# Mutational analysis of a minibinder against a DUF7609 domain-containing protein

The target was a DUF7609 domain-containing protein from Casjensviridae.

Target sequence: MASASTNSSANTAQKTRKKPGSKAALKKHIANPRVRIVEKPRLIFLPGSLNDQLSKLDIGESHARCQRIPLDNGNIAAINNEAQKYFKQQNSILSGGIAKVRGVAEHKSKRFKMERGTYMSASNDAMFAFLTVTRME

Starting binder sequence: SPESLEALIRRVVPNVSDVSVTRRGNILSIKFRDSKGKEHSFKLDVPPSDEEEQVEALVRYFVSKD

Co-folded model of the target and the binder:
């Protein structure tokens, strides 16, 4: 019994080691990471998914996402907050998609650039918040 | 519709050429060449109800950032 565990077993660094003593079970519970990863590589990505779309970008081509934010509420701070919420959410989603694509050997060399912008509609009844991901390499 | 979006791009971008809009499912693929000869290509996954304003915004953005 590891001395850590053990001697202090009295003081059993509180079973730290023993709980880990069922490591094999814990590893099974965590699910064999290798198996989960392998299940994905051959099917690369679900057709039509974000990862699929990003993986298929040509060099110089962009993936764009946009949200229309109506101005009918009149509160500028609320409209800006909604745009920032969208940017934060989409930045997280798109960054994750890029990381997943680049985690596959066939796409590891690809490089992407993410940009954001806004556009006020011609009728001034909405602001559009958008993000783009461009394949650079 | 792809045809109306192609017309939109021709109105927005001066001296544009090689305009192409195709749809595959919910994804629009948009390509055009601006007056400086630069090719622009992007894909947009957006509800059809907003697509004209969103396409205009993105086209203006891509042309202006040069």
């Amino acid at each position: 019994m590891a001395s850590a565990s053990t001697n202090s077993s009295a003081n059993t660094a509180q079973k730290t080691r023993k709980k880990p003593g069922s490591k094999a079970a814990l590893k099974k519970h965590i699910a064999n990471p290798r198996v989960r990863i392998v299940e994905k590589p051959r099917l690369i990505f679900l057709p039509g998914s974000l990862n699929d779309q990003l993986s298929k970008l040509d060099i110089g081509e962009s993936h764009a996402r946009c949200q229309r934010i109506p101005l009918d509420n009149g509160n500028i701070a609320a409209i800006n907050n909604e745009a920032q919420k969208y940017f934060k959410q989409q930045n997280s989603i798109l960054s994750g998609g890029i990381a997943k694509v680049r985690g596959v050997a066939e796409h590891k060399s690809k490089r992407f650039k993410m940009e954001r912008g806004t556009y006020m509609s011609a009728s001034n009844d909405a602001m559009f918040a958008f993000l783009t991901v461009t394949r650079m390499e | 519709s792809p045809e109306s979006l192609e017309a939109l791009i021709r109105r927005v971008v001066p001296n544009v050429s090689d305009v192409s809009v195709t749809r595959r499912g919910n994804i629009l693929s948009i390509k055009f060449r601006d007056s400086k000869g630069k090719e622009h290509s992007f894909k947009l996954d957006v509800p059809p109800s907003d697509e004209e304003e969103q396409v205009e915004a993105l086209v203006r953005y891509f042309v202006s950032k040069d």

All structures and binding effects described here were predicted by computation and would require experimental testing.

## 1. L44->V and Y61->D

In the starting binder, strand residue L44 contacted target A64, while helix residue Y61 lay against target F130 and hydrogen-bonded to E115. The candidate scored far below the start and was discarded. Both nonpolar contacts persisted, but the hydrogen bond disappeared. Replacing an aromatic ring with a carboxylate near F130 and acidic E115 was probably unfavorable.

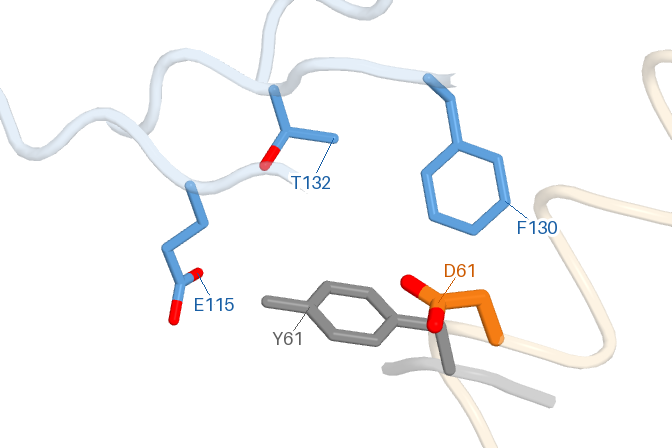
Binder Y61->D with target E115, F130 and T132 (old side chain gray, new orange, target residues blue). Here and below, any dashes link polar atoms that lie close in one sampled model; some don't hold up in repeat predictions, and the text doesn't count them.

## 2. S41->A and Q54->V

On the binder strand, S41 touched target E61 and paired with the S62 backbone; on the helix, Q54 contacted target C66 and F128. These mutations were expected to enhance affinity, and the candidate became the current lead. A41 preserved the strand contacts, whereas V54 kept only C66. Binder A57 gained target F130, and Y61 gained target T118 and Y119, suggesting a better-seated helix.

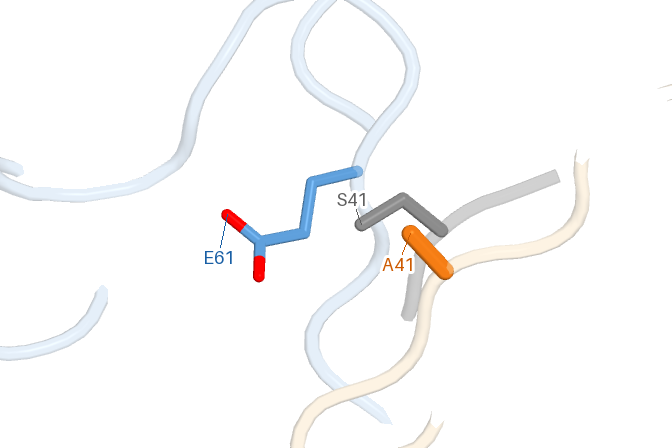
Binder S41->A beside target E61.

## 3. A41->G and L58->I

Binder A41 rested against target E61, and helix residue L58 against target F130. This candidate scored below the current lead. I58 still reached F130, and G41 retained its backbone pairing but lost E61. Glycine's flexibility in a strand, or isoleucine's beta-branching in a helix, may have been responsible.

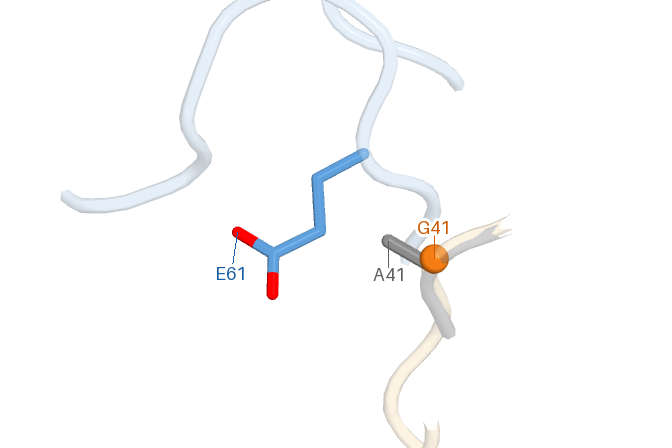
Binder A41->G beside target E61.

## 4. A41->G and F42->R

The adjacent binder residues A41 and F42 contacted target E61 and S62, respectively. A large reduction in affinity was predicted. G41 again lost E61, while R42 still touched S62. A charged side chain may have fitted poorly in the ring's place, compounding any loosening of the strand.

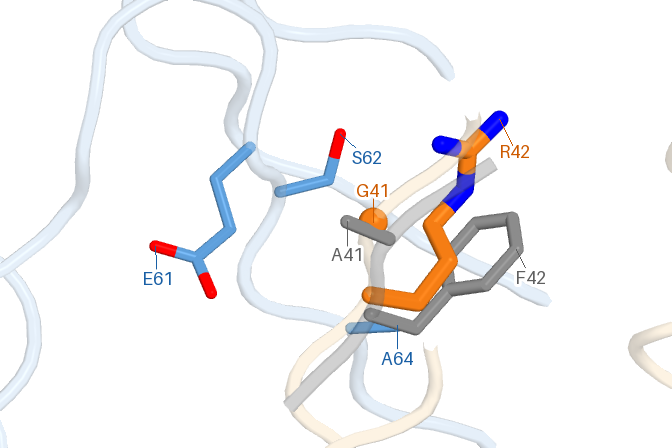
Binder A41->G and F42->R with target E61, S62 and A64.

## 5. K43->Y and A57->W

Binder K43 formed a salt bridge with target E61 and backbone hydrogen bonds with S62 and A64; helix residue A57 sat among target Y119, F128 and F130. The pair scored far below the current lead. The binder shifted, Y43 kept only the A64 bond, and binder E53 lost its salt bridge to target R68. Tryptophan was plausibly too bulky for the site.

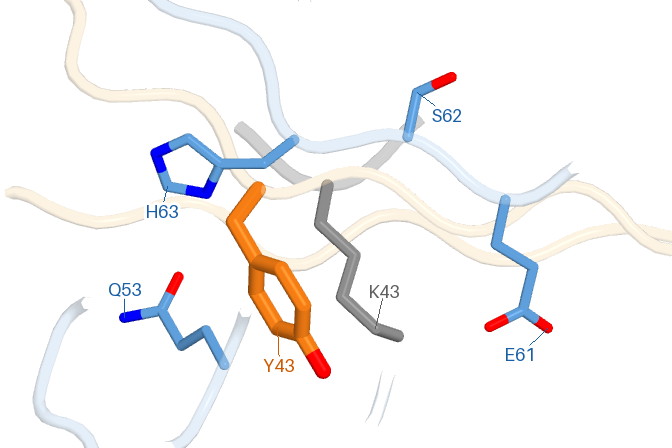
Binder K43->Y with target Q53, E61, S62 and H63.

## 6. K43->S and Y61->F

Binder K43 paired with the charge of target E61, and Y61 lay across target G117, T118, Y119 and F130. The mutations were expected to reduce affinity. S43 maintained the backbone bonds without the salt bridge, and F61 touched only F130. Either the lysine's charge or the tyrosine's hydroxyl could have mattered.

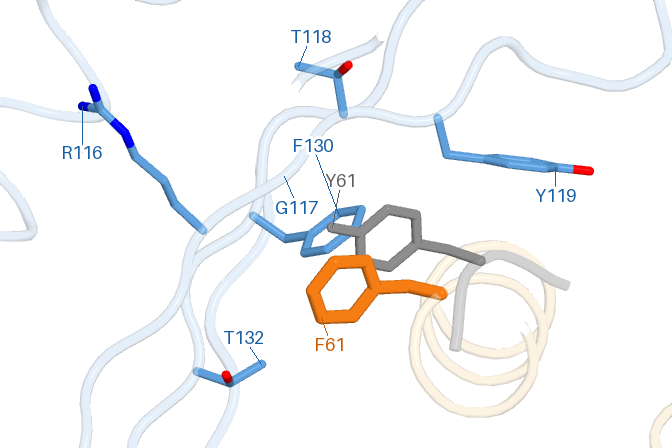
Binder Y61->F with target R116 through Y119, F130 and T132.

## 7. D45->S and E53->D

Binder strand residue D45 grazed target A64, while helix residue E53 contacted target N124 and F128 and formed a salt bridge with R68. Predicted affinity was essentially unchanged, so the current lead was retained. S45 made no stable contact. The shorter D53 lost R68 but hydrogen-bonded to N124, which may have compensated.

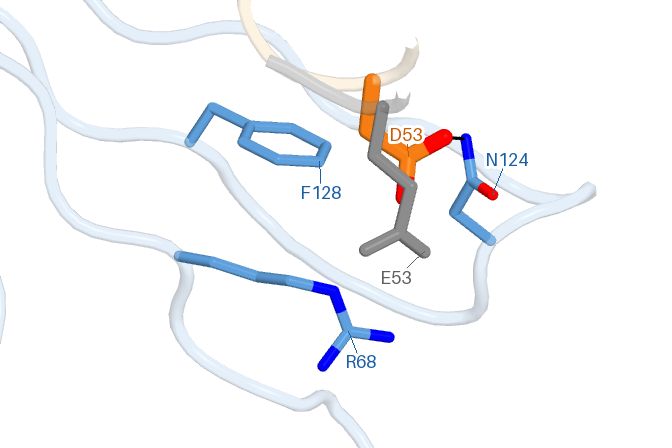
Binder E53->D with target R68, N124 and F128.

## 8. F42->H and F62->N

Binder F42 touched target S62 from the strand, and F62 touched target T132 from the helix. The candidate scored about level with the current lead and was not adopted. N62 had no persistent partner, but H42 hydrogen-bonded to S62, possibly offsetting that loss while preserving a ring.

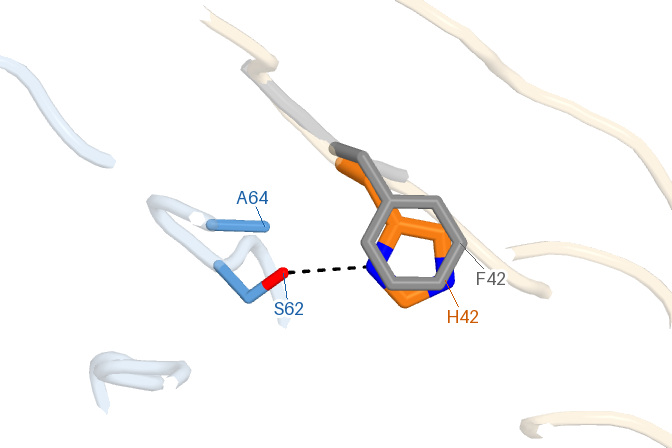
Binder F42->H with target S62 and A64.

## 9. F42->N and L58->V

Before mutation, binder F42 met target S62 and L58 met target F130. Affinity was expected to fall sharply. N42 scarcely reached S62, and although V58 retained F130, binder V54 lost target C66. The smaller side chains may have left the interface underfilled, and valine generally suits helices poorly.

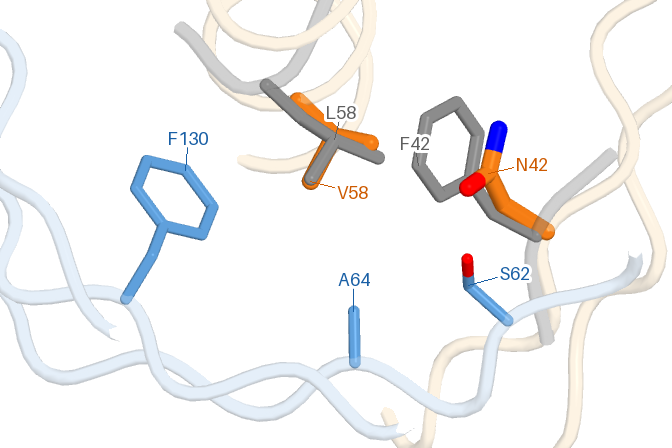
Binder L58->V and F42->N with target S62, A64 and F130.

## 10. D45->N and L58->N

Binder D45 had only marginal contact with target A64, and L58 leaned on target F130. This candidate scored above the current lead and replaced it. N45 hydrogen-bonded to target Q53, N58 retained F130, and binder F62 gained target S62 and A64, although some other helix contacts lapsed. The new bond or the repacking could have helped; the mutations were not tested separately.

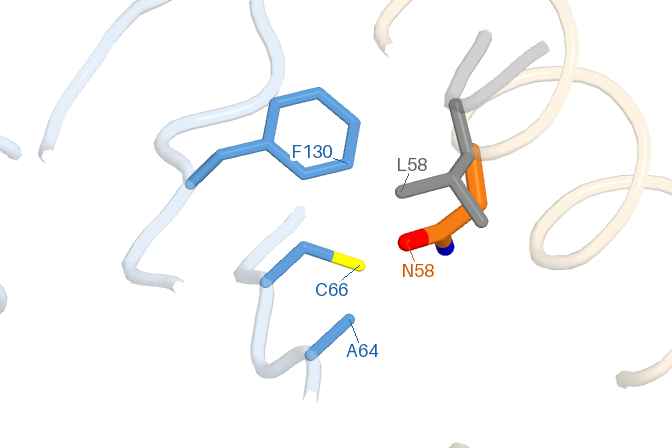
Binder L58->N with target A64, C66 and F130.

## 11. K43->Q and L44->F

Binder K43 held the salt bridge to target E61, while L44 only brushed target A64. No appreciable change in affinity was predicted, and the current lead stood. Q43 kept its backbone bonds, touched target L57 and hydrogen-bonded to H63; F44 settled against A64. These contacts, with a salt bridge from binder K31 to target D58, may have balanced the lost bonds to target E61 and Q53.

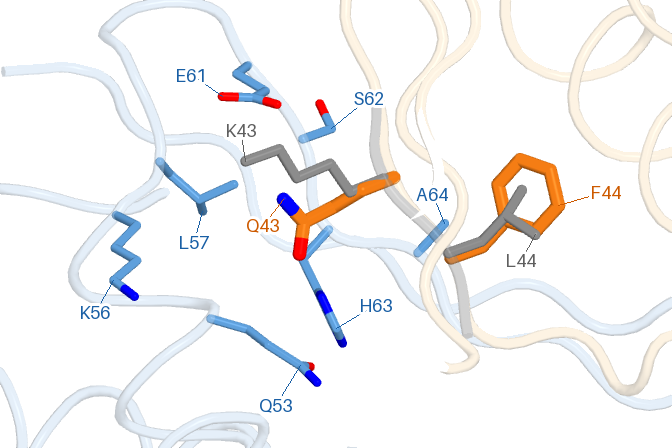
Binder K43->Q and L44->F with target Q53, K56, L57 and E61 through A64.

## 12. E56->D and F62->I

On the binder helix, E56 skimmed target A122, and F62 spanned target S62, A64 and T132. The resulting design scored below the current lead. D56 remained peripheral, I62 made no lasting contact, and binder N45 lost target Q53. Removing the ring was possibly costly here because, unlike in candidate 8, no new bond compensated.

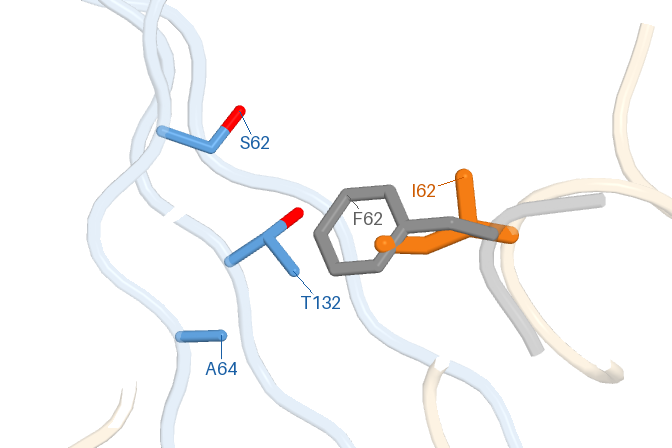
Binder F62->I with target S62, A64 and T132.

## 13. R23->I and V46->A

Neither R23, on the binder's first strand, nor V46, in a loop, contacted the target consistently. Together the mutations were expected to enhance affinity, and both were carried forward. The new residues likewise lacked stable target partners, so the contacts did not explain the gain.

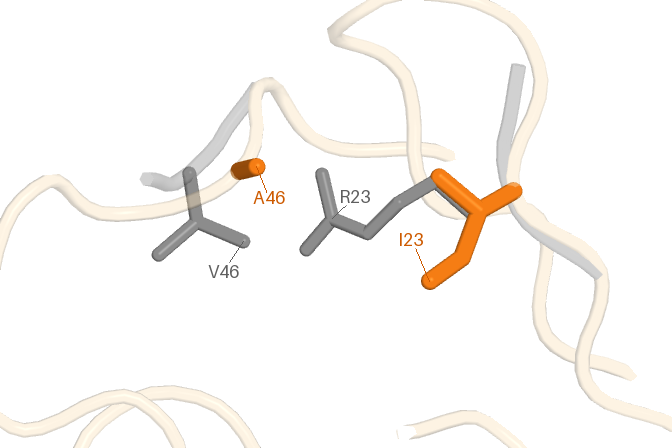
Binder R23->I and V46->A, with no target residue near enough to be drawn.

## 14. A57->I and Y61->W

Binder A57 faced target Y119 and F128; Y61 contacted target G117, Y119 and F130 and hydrogen-bonded to the G117 backbone. The candidate scored far below the current lead. It could not be placed reliably on the target, leaving its contacts unknown. Enlarging residues a helical turn apart may have overcrowded this face.

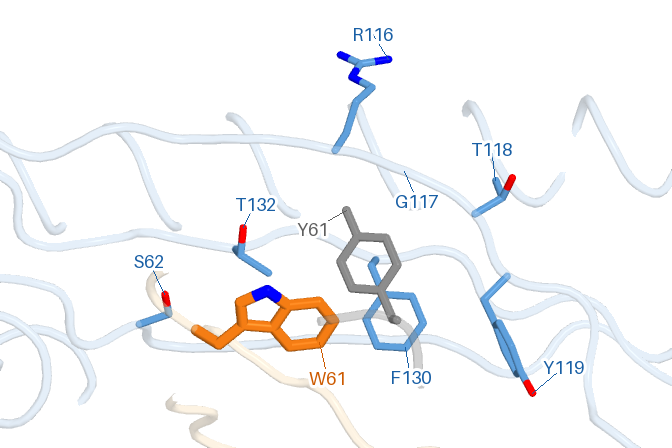
Binder Y61->W, superimposed on the earlier design's pose, with target S62, R116 through Y119, F130 and T132.

## 15. K43->M and Y61->L

Binder K43 engaged target E61, and Y61 covered target G117, Y119 and F130. This combination was expected to reduce affinity greatly. M43 retained just the backbone bonds, and L61 just F130. The nonpolar replacements apparently could not make up for the lost salt bridge, hydrogen bond and aromatic surface.

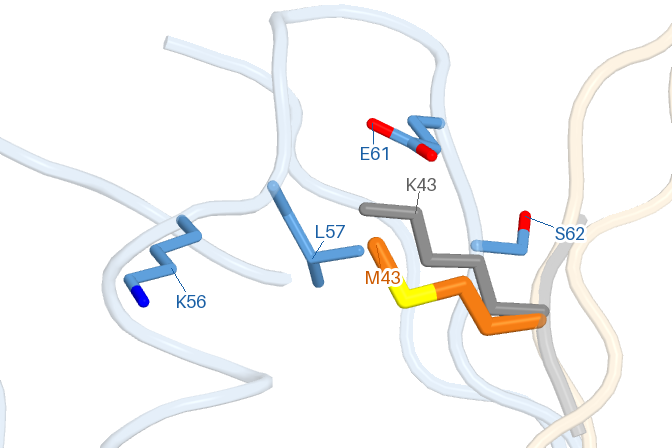
Binder K43->M with target K56, L57, E61 and S62.

## 16. A41->N and R60->V

Binder A41 adjoined target E61 and paired with the S62 backbone, while helix residue R60 lay against target Y119. The candidate fell far below the current lead. Its modelled position was too uncertain to assign contacts. Asparagine in a strand and valine in a helix could each have destabilized the binding surface.

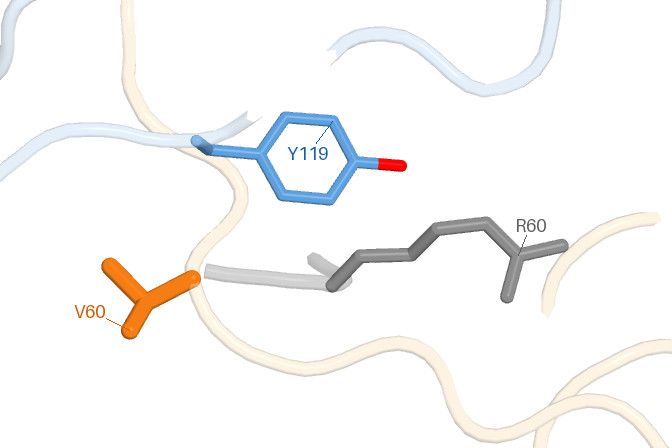
Binder R60->V, superimposed on the earlier design's pose, with target Y119.

## Final design and target preferences

Candidate 13 was the best overall, combining R23->I, S41->A, D45->N, V46->A, Q54->V and L58->N. It scored far above the start, with a confidently predicted interface.

Final binder sequence: SPESLEALIRRVVPNVSDVSVTIRGNILSIKFRDSKGKEHAFKLNAPPSDEEEVVEANVRYFVSKD

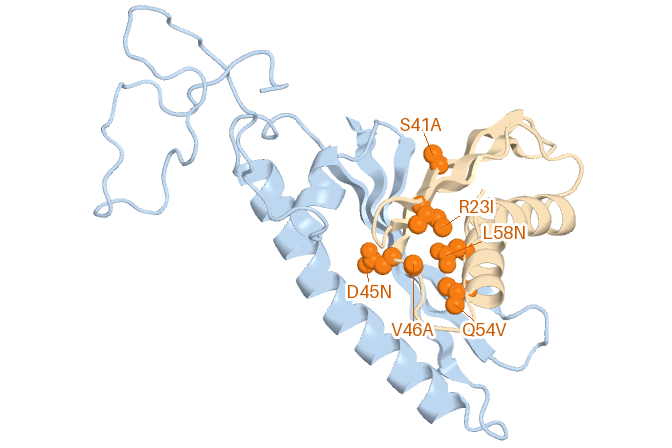
The final complex, with the target pale blue, the binder pale orange and side chains differing from the start as orange spheres.

The predictions favored a binder strand paired with the backbone of target S62 and A64, beside a helix covering target Y119, F128 and F130. Because mutations came in pairs, individual preferences remained inferences. On the strand, they pointed to alanine at 41, a ring at 42, a long polar side chain at 43 to reach target E61 or H63, and a neutral amide at 45 for target Q53.

On the helix, the predictions favored valine at 54, a small residue at 57, asparagine at 58 and especially tyrosine at 61, every replacement of which accompanied a lower score. The best design also kept binder R60 and F62 for packing, and E53 and K65 opposite target R68 and E115. The changes to avoid appeared to be glycine or asparagine at 41, arginine or asparagine at 42, short or hydrophobic residues at 43, bulk at 57, and beta-branching at 58, 60 or 62.